# Designing a minibinder for chloramphenicol acetyltransferase

The target is chloramphenicol acetyltransferase from Gammaproteobacteria.

Target sequence: MTKIYLVLFLILKKLKVNEFESSILRRLFFNITGTEVGLYSYGCFDLVRIPPNTRIGRYCSFSRSCVFLNANHPLEEVSLHPYFYNAALGYVQKDRVKRTHFDVEDDVWIGHNATILASCSKIGRGAVIAAGAVVTKDVPPYAVVAGVPAKILKYRFDANKQAKIEASEWWLKDKYSNIKKFLGK

Starting binder sequence: NEFDGMTEAEFLERLDIIRQVIAEIQRHIADREANALGPSPMLDAFLRIAQAAFREASREFRRSQLGLN

Backbone model:
């Protein structure tokens, strides 16, 4: 069952369907991974870089090289090796490490070679993850974070402007509405 | 626990997904024809694969309907 969906997904990727808008790409990706991807988001239809059961909002920009890591090897055990914790390898009945889930809100930009660690569960709306950053905790909305470990460099807007942007709920509107509003067309 | 069947809605969802992928491949083939490009063996292979998946899913659906009756 899942094998059929995997083959079809790979076909769509080879066809280079428009990731911004393809509903069938989103349906396939969700049926394979449980990951929801909002409209206009791109760069996140990847079976390896994006963990299963991730929520990704609308208008997000993912570099092709960013990666999310949803678990740690078990530091308190004698061995770090997956033979002893990963059920898929056949020696344990169920996974013996916690796998985390990520919520990436709308209009997030994740730069080249950024790594999001399991200690982060949420990246707030409008946040920017700079190239090469290693994110170790939740990122507030509209924050620009960089470095290893990532720290907040700044916020994109002062509090008043951020509140106005949030009140507009612009990310819930379609591209035509936003093009008209933002570009005067 | 020995129940492993899909619901009717789940079967129909799978058929609809495959149908939409077939349509996407057919659009690419048509676009090549409209641009006076030759046939694409890759697109032809993708179409055959997707059509075979549709036939297999259709057979599974029919078997589940008969097993329910």

Every structure and effect on binding described here is a computed prediction, and none has been measured.

## Along the binder's first helix

What verdict would you give the binder replacement Ile17→Glu for binding the target? Strongly unfavourable; predicted binding falls a long way. Ile17, in helix 1, nestles among the target's Tyr5, Ile24, Arg27 and Leu28. With glutamate there, the binder cannot be placed reliably. The likely reason is the cost of burying a charge in a mostly hydrophobic patch, even with an arginine nearby. The starting design remains the parent sequence.

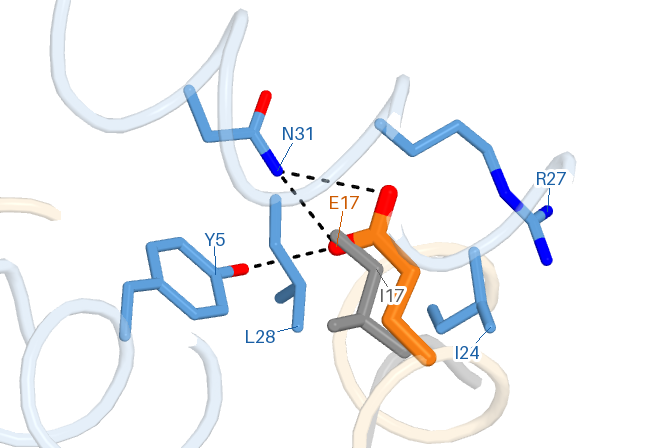
Ile17→Glu beside target Tyr5, Ile24, Arg27, Leu28 and Asn31, with the old side chain gray, the new one orange and target residues blue. Throughout, dashed lines are the polar contacts of just the one model drawn; only those that persist from model to model count as bonds in the text.

With His28→Arg, is binding to the target tightened or loosened? Tightened, by the look of the prediction. Histidine, further along helix 1, rests against target Leu15. Arginine keeps that contact and adds a hydrogen bond to the Leu15 backbone, which its long reach suits. That bond seems to outweigh the contacts lost between binder Glu24 and target Leu12, and binder Ile25 and target Ile11. This variant becomes the parent sequence.

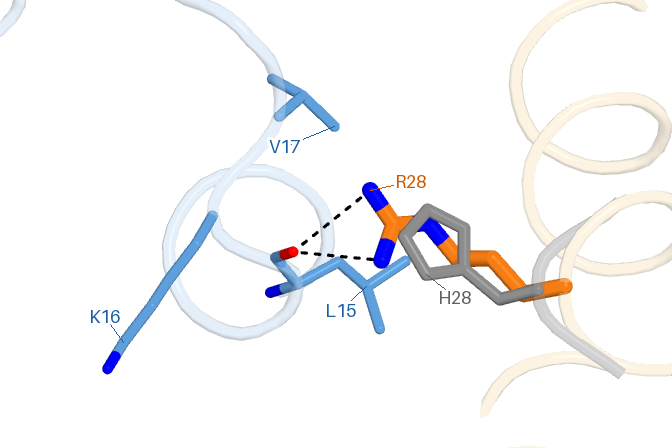
His28→Arg beside target Leu15, Lys16 and Val17.

Gain, loss or no change from Ile17→Ser, Ile25→Met and Phe46→Tyr? A large predicted loss. In the parent sequence, Ile17 meets target Tyr5, Ile24 and Leu28, Ile25 grazes target Ile11 and Leu15, and Phe46 in helix 2 covers target Ile11, Lys14 and Leu15. The variant has no dependable binding arrangement. Small, polar serine plausibly leaves its patch unfilled, though any of the replacements could contribute. They are dropped.

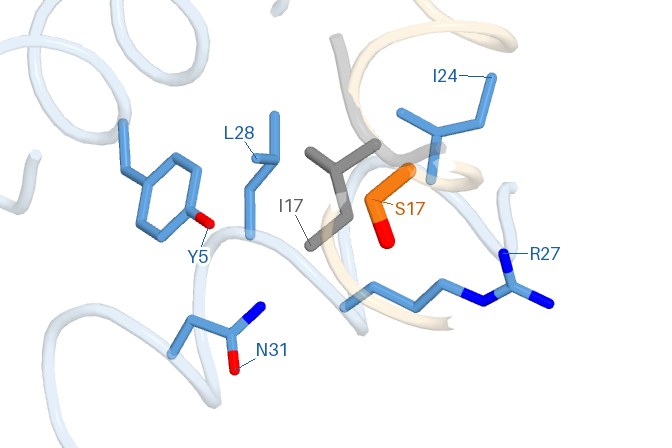
Ile17→Ser with target Tyr5, Ile24, Arg27, Leu28 and Asn31.

## Across both binder helices

Categorise Met42→Glu with Ala50→Val: affinity-enhancing, affinity-reducing, or affinity-neutral? Affinity-neutral, as modelled. Both sit in helix 2. Glutamate lies against target Lys14 as methionine does, without forming a salt bridge. Valine reaches target Leu8 better than alanine, but binder Ile18 loses its hold on that leucine, so the contact may simply change hands. The parent sequence stays as it is.

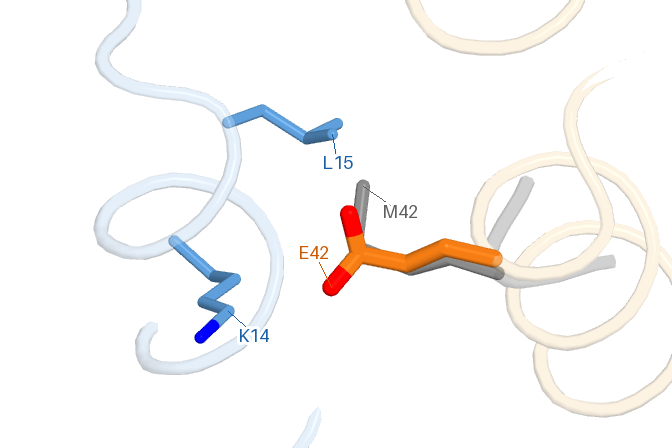
Met42→Glu next to target Lys14 and Leu15.

What verdict would you give Ile17→Tyr with Gln20→Tyr? Strongly unfavourable; expected binding drops steeply. Tyr17 keeps isoleucine's partners, adds target Arg27 and hydrogen-bonds to target Asn31, while Tyr20 meets target Ile24 as glutamine does. Binder Ile18 also gains target Ile4. However, binder Glu13 and Asp16 lose their salt bridges to target Arg27, and binder Val21 leaves target Ile24. The bulky rings probably disturb more than they add, and neither is kept.

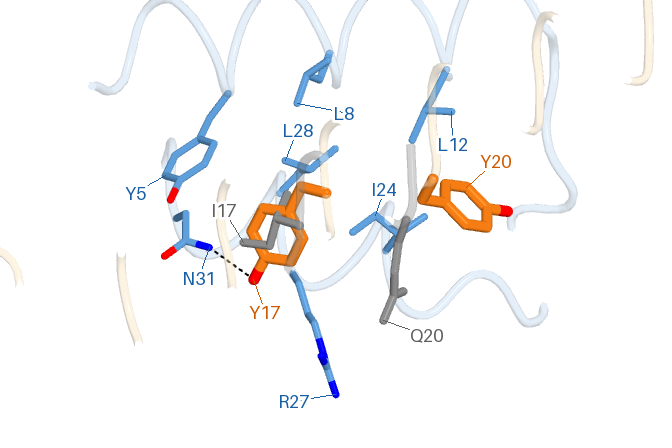
Ile17→Tyr and Gln20→Tyr among target residues including Tyr5, Ile24, Arg27, Leu28 and Asn31.

With Arg28→Val and Phe46→Ala, is binding tightened or loosened? Greatly loosened, the prediction suggests. Valine loses both the hydrogen bond and the packing at target Leu15. Alanine retains target Ile11 but gives up Lys14 and Leu15, and binder Glu13 loses its salt bridge. Binder Leu43 now touches target Leu15 and binder Glu24 regains target Leu12, apparently too little to compensate for the shorter side chains. The variant is set aside.

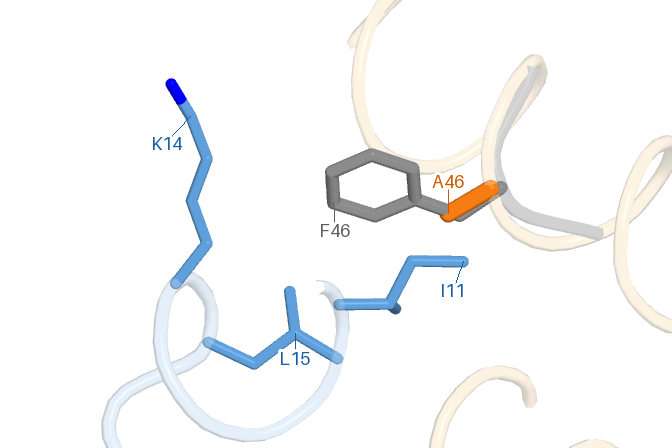
Phe46→Ala facing target Ile11, Lys14 and Leu15.

Gain, loss or no change from Glu13→Tyr and Asp16→Phe? A heavy computed loss. These helix 1 acids pair with target Arg27, and the aromatic variant cannot be docked with any certainty. Uncharged rings cannot form salt bridges, so the acids may be what anchors this edge of the interface. Both acids stay.

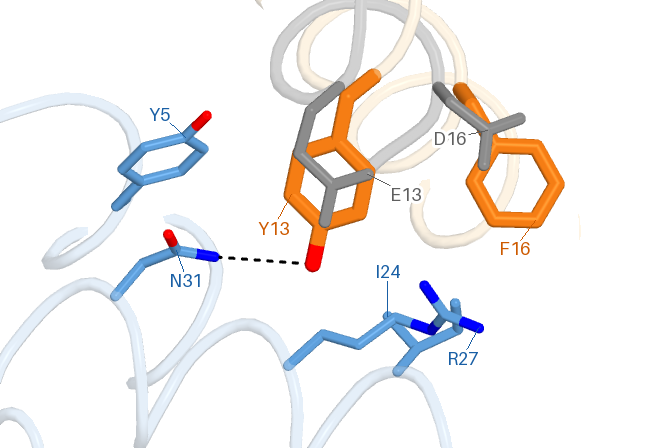
Glu13→Tyr and Asp16→Phe near target Tyr5, Ile24, Arg27 and Asn31.

Categorise Asp16→Asn, Arg28→Tyr and Phe46→Met together: affinity-enhancing, affinity-reducing, or affinity-neutral? Strongly affinity-reducing, by prediction. The replacements remove a charge facing target Arg27, the arginine bonded to the backbone of target Leu15, and the ring over target Ile11, Lys14 and Leu15. No trustworthy complex emerges, and the cost cannot be divided among them. The parent sequence is retained.

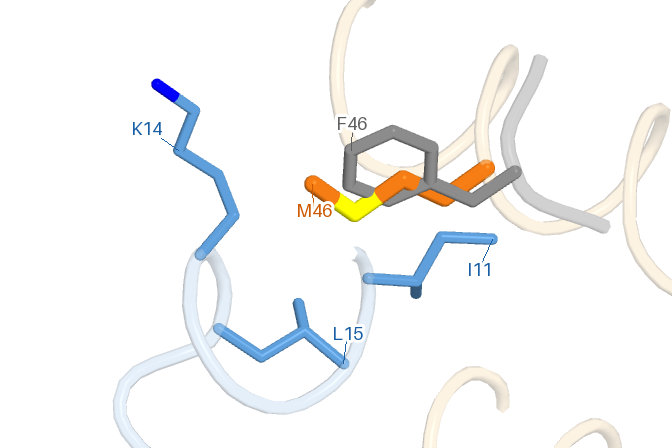
Phe46→Met with target Ile11, Lys14 and Leu15.

What verdict would you give Arg14→Gln, Ile17→Trp and Met42→Glu? Strongly unfavourable; modelled binding goes far down. Gln14 keeps arginine's contact with target Tyr5, while Glu42 drifts from target Lys14. Trp17 reaches target Arg27 and Asn31 but loses Leu28. Binder Asp16 loses its salt bridge and binder Val21 leaves target Ile24, much as in the Tyr17 variant. That recurrence suggests a large ring at 17 crowds its neighbours, although it is not tested alone. Nothing is carried forward.

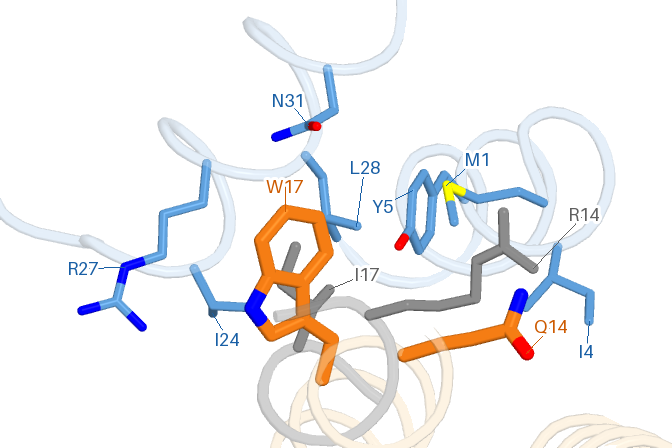
Ile17→Trp and Arg14→Gln with target residues including Tyr5, Ile24, Arg27, Leu28 and Asn31.

## Around the target's N-terminus and Arg27

With Arg14→Met, Ala34→Glu and Ala53→His, is binding tightened or loosened? Tightened, going by the model. Met14 in helix 1 keeps target Tyr5 and adds Thr2. His53 in helix 2 settles against target Ile4, which alanine only skims. Position 34 stays clear of the target. Binder Glu2 now touches target Thr2 and hydrogen-bonds to the backbone of target Lys3, and binder Ile18 gains target Ile4. A closer fit around the target's N-terminus is a plausible explanation, though no replacement can take sole credit. All three enter the parent sequence.

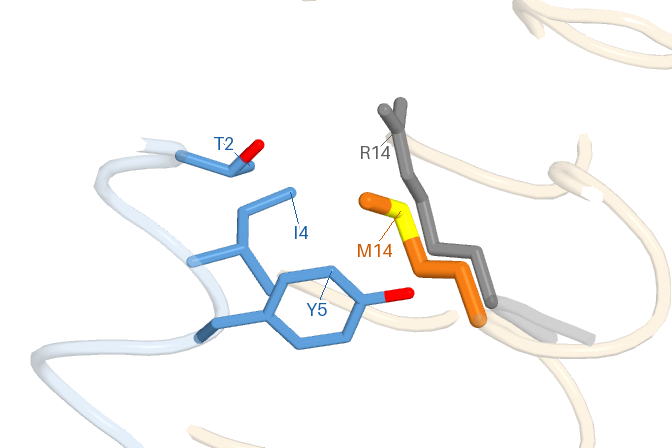
Arg14→Met beside target Thr2, Ile4 and Tyr5.

Gain, loss or no change from Glu10→Gln, Pro39→Ser and His53→Phe? A large loss is predicted. Position 10 only brushes target Tyr5 either way, and position 39, in the loop between the helices, has no lasting target contact. Phe53 keeps target Ile4 and adds Val7 and Leu8, so the contacts do not explain the result. Losing proline could alter the loop, but that is conjecture. The variant is dropped.

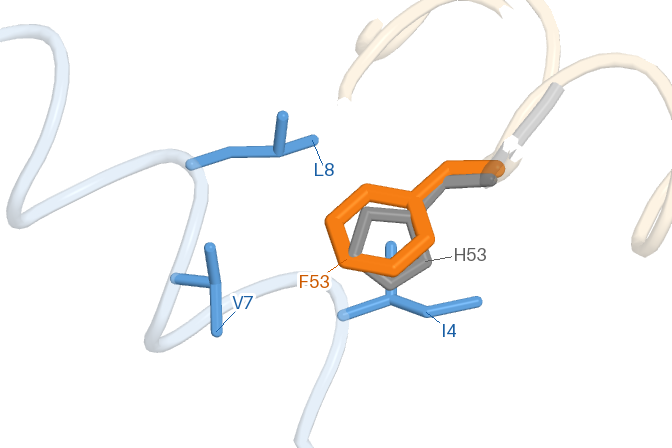
His53→Phe against target Ile4, Val7 and Leu8.

Categorise Glu13→Leu, Gln20→Leu and Arg28→Met: affinity-enhancing, affinity-reducing, or affinity-neutral? Sharply affinity-reducing, as computed. The original side chains engage target Arg27, Ile24 and Leu15, respectively, and the variant's position on the target is uncertain. Leucine and methionine can cover hydrophobic surface but cannot reproduce Glu13's salt bridge or Arg28's hydrogen bond, which may account for the result. The parent sequence is unchanged.

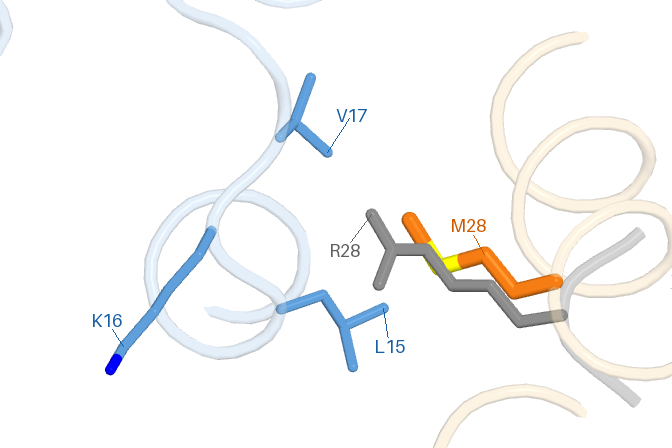
Arg28→Met near target Leu15, Lys16 and Val17.

What verdict would you give Glu13→Asp, Gln20→Arg and Met42→Gly? Strongly unfavourable; predicted binding is much weaker. Asp13 preserves the salt bridge to target Arg27. Arg20 still meets target Ile24 but brings a positive charge close to Arg27. Gly42 loses target Lys14, and glycine tends to destabilise helices. Repulsion and lost packing are both reasonable suspects. None of the replacements is kept.

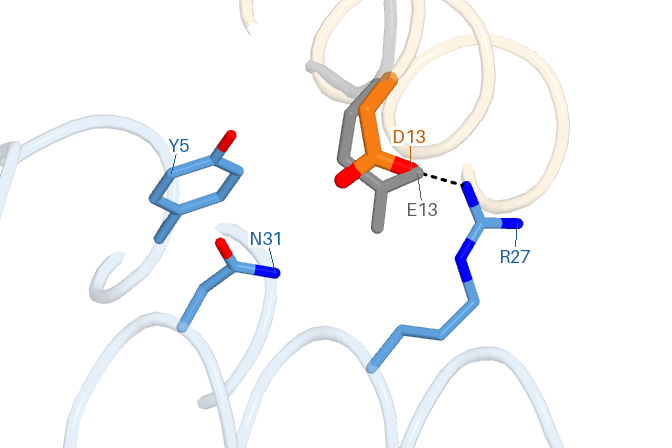
Glu13→Asp with target Tyr5, Arg27 and Asn31.

With Glu2→Met and Ala50→Ile, is binding tightened or loosened? Much loosened, by the look of the model. Met2, in the binder's N-terminal loop, gives up glutamate's contact with target Thr2 and its hydrogen bond to the Lys3 backbone. Ile50 reaches target Leu8 and Ile11, but binder Ile18 loses Leu8, as in the Val50 variant. Since that exchange is tolerated there, losing Glu2 may matter more, though isoleucine's extra bulk could also count. The parent sequence stands.

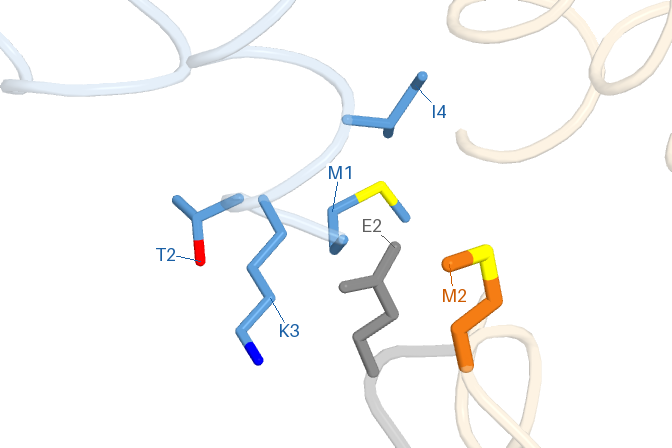
Glu2→Met beside target Met1, Thr2, Lys3 and Ile4.

## The binder's C-terminus and the face around target Ile11

Gain, loss or no change from Ser64→Tyr and Leu68→Glu? A predicted gain. Position 64 lies late in helix 2 and position 68 in the tail beyond it. Neither makes a lasting target contact before or after, so the interface offers no explanation. An effect on the binder's own fold or surface is possible. Both replacements join the parent sequence.

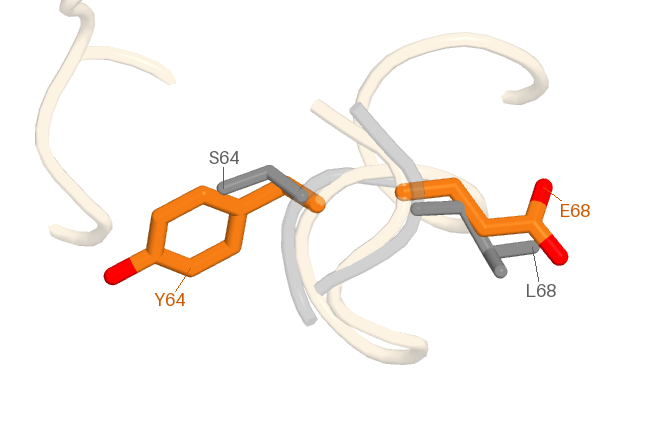
Ser64→Tyr and Leu68→Glu, with no target residue near enough to be drawn.

Categorise Ile25→Glu with Ile49→Leu: affinity-enhancing, affinity-reducing, or affinity-neutral? Severely affinity-reducing, according to the prediction. Ile25 in helix 1 lightly touches target Ile11 and Leu15, and Ile49 in helix 2 skims target Val7 and Ile11. The variant yields no convincing complex. Placing a charge beside these hydrophobic residues is the more drastic change, though this pair alone cannot isolate it. The variant is discarded.

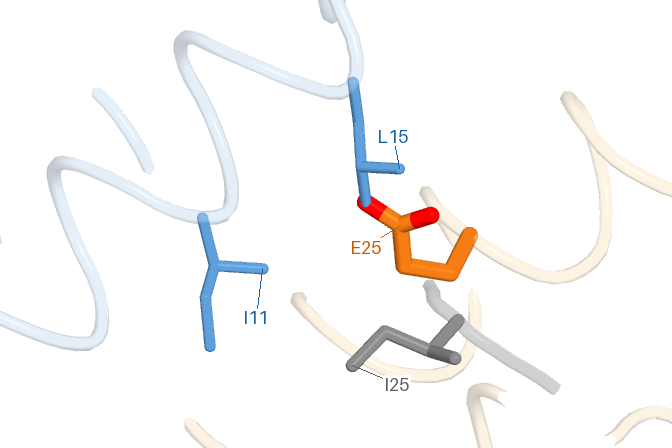
Ile25→Glu near target Ile11 and Leu15, with the variant overlaid on the parent sequence's pose.

What verdict would you give Val21→Met with His53→Ile? Strongly unfavourable; computed binding declines sharply. Met21, in the middle of helix 1, keeps target Leu8, Leu12 and Ile24 and adds Ile11. Ile53 only grazes target Ile4, along with Val7 and Leu8. Binder Ile17 loses target Ile24, and binder Ile18 loses target Ile4 and Leu8, despite new binder contacts with target Met1 and Lys3. The longer methionine may prop the surfaces apart, but losing histidine could matter too. Neither replacement is kept.

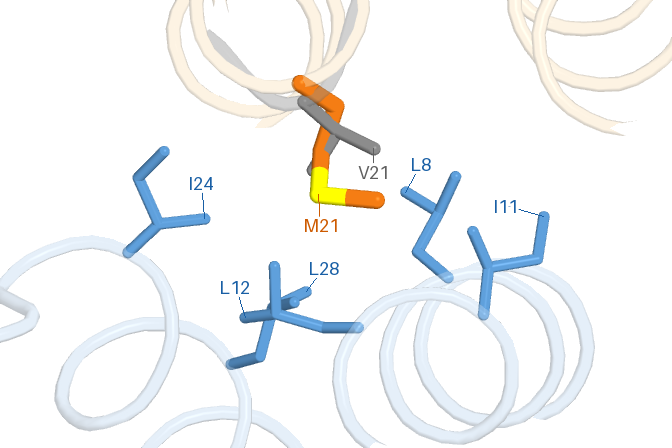
Val21→Met among target Leu8, Ile11, Leu12, Ile24 and Leu28.

With Ile49→Leu alone, is binding tightened or loosened? Seemingly neither, in the model. Leucine rests against target Val7, whereas isoleucine skims Val7 and Ile11. These similar hydrophobic side chains appear interchangeable here, which points to Ile25→Glu as the main cause of the predicted loss when the two are combined. The parent sequence keeps Ile49.

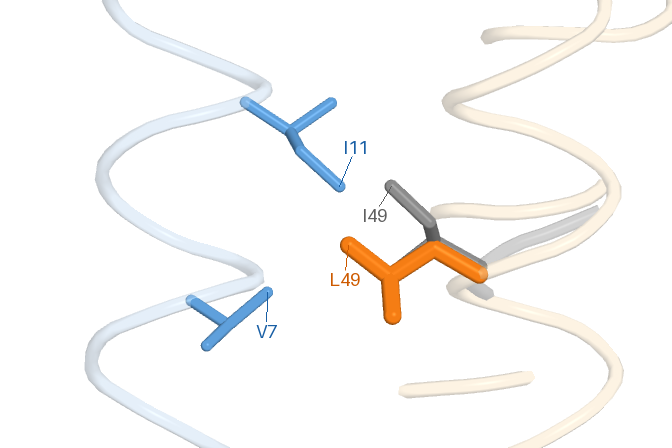
Ile49→Leu beside target Val7 and Ile11.

## What the target wants from a binder

The best design carries Arg14→Met, His28→Arg, Ala34→Glu, Ala53→His, Ser64→Tyr and Leu68→Glu. It is predicted to bind far better than the starting design, with a confidently modelled interface.

Final binder sequence: NEFDGMTEAEFLEMLDIIRQVIAEIQRRIADREENALGPSPMLDAFLRIAQAHFREASREFRRYQLGEN

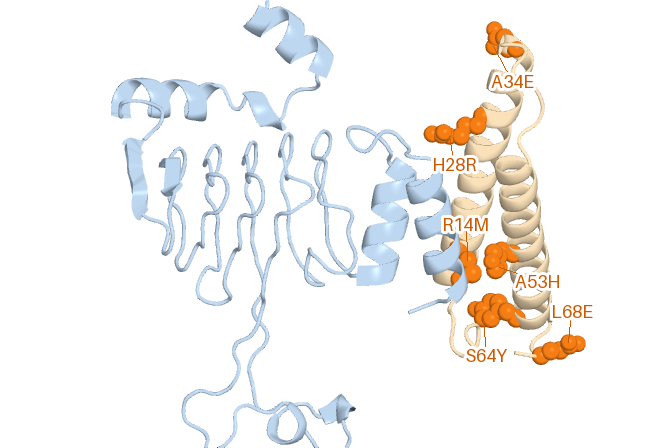
The whole final complex, with the target pale blue, the binder pale orange and side chains that differ from the start shown as orange spheres.

The predictions favour a hydrophobic centre of modestly sized side chains. Binder Ile17, Ile18 and Val21 together cover target Ile4, Tyr5, Leu8, Leu12, Ile24 and Leu28, while Phe46 covers target Ile11, Lys14 and Leu15. Binder Met14 and His53 extend the packing toward the target's N-terminus.

At the rim, they favour well-placed polar groups: acids at binder positions 13 and 16 for target Arg27, arginine at 28 for the backbone of target Leu15, and glutamate at 2 for the backbone of target Lys3. Binder positions 42, 49 and 50 tolerate some changes.

The predictions argue against a negative charge at binder position 17 and probably at 25. Less certainly, because the evidence comes from combined replacements, they disfavour large rings at 17, a longer side chain at 21, a positive charge at 20 and giving up Phe46 or His53. Extra contacts alone do not mean better predicted binding, especially when they displace the packing and salt bridges already in place.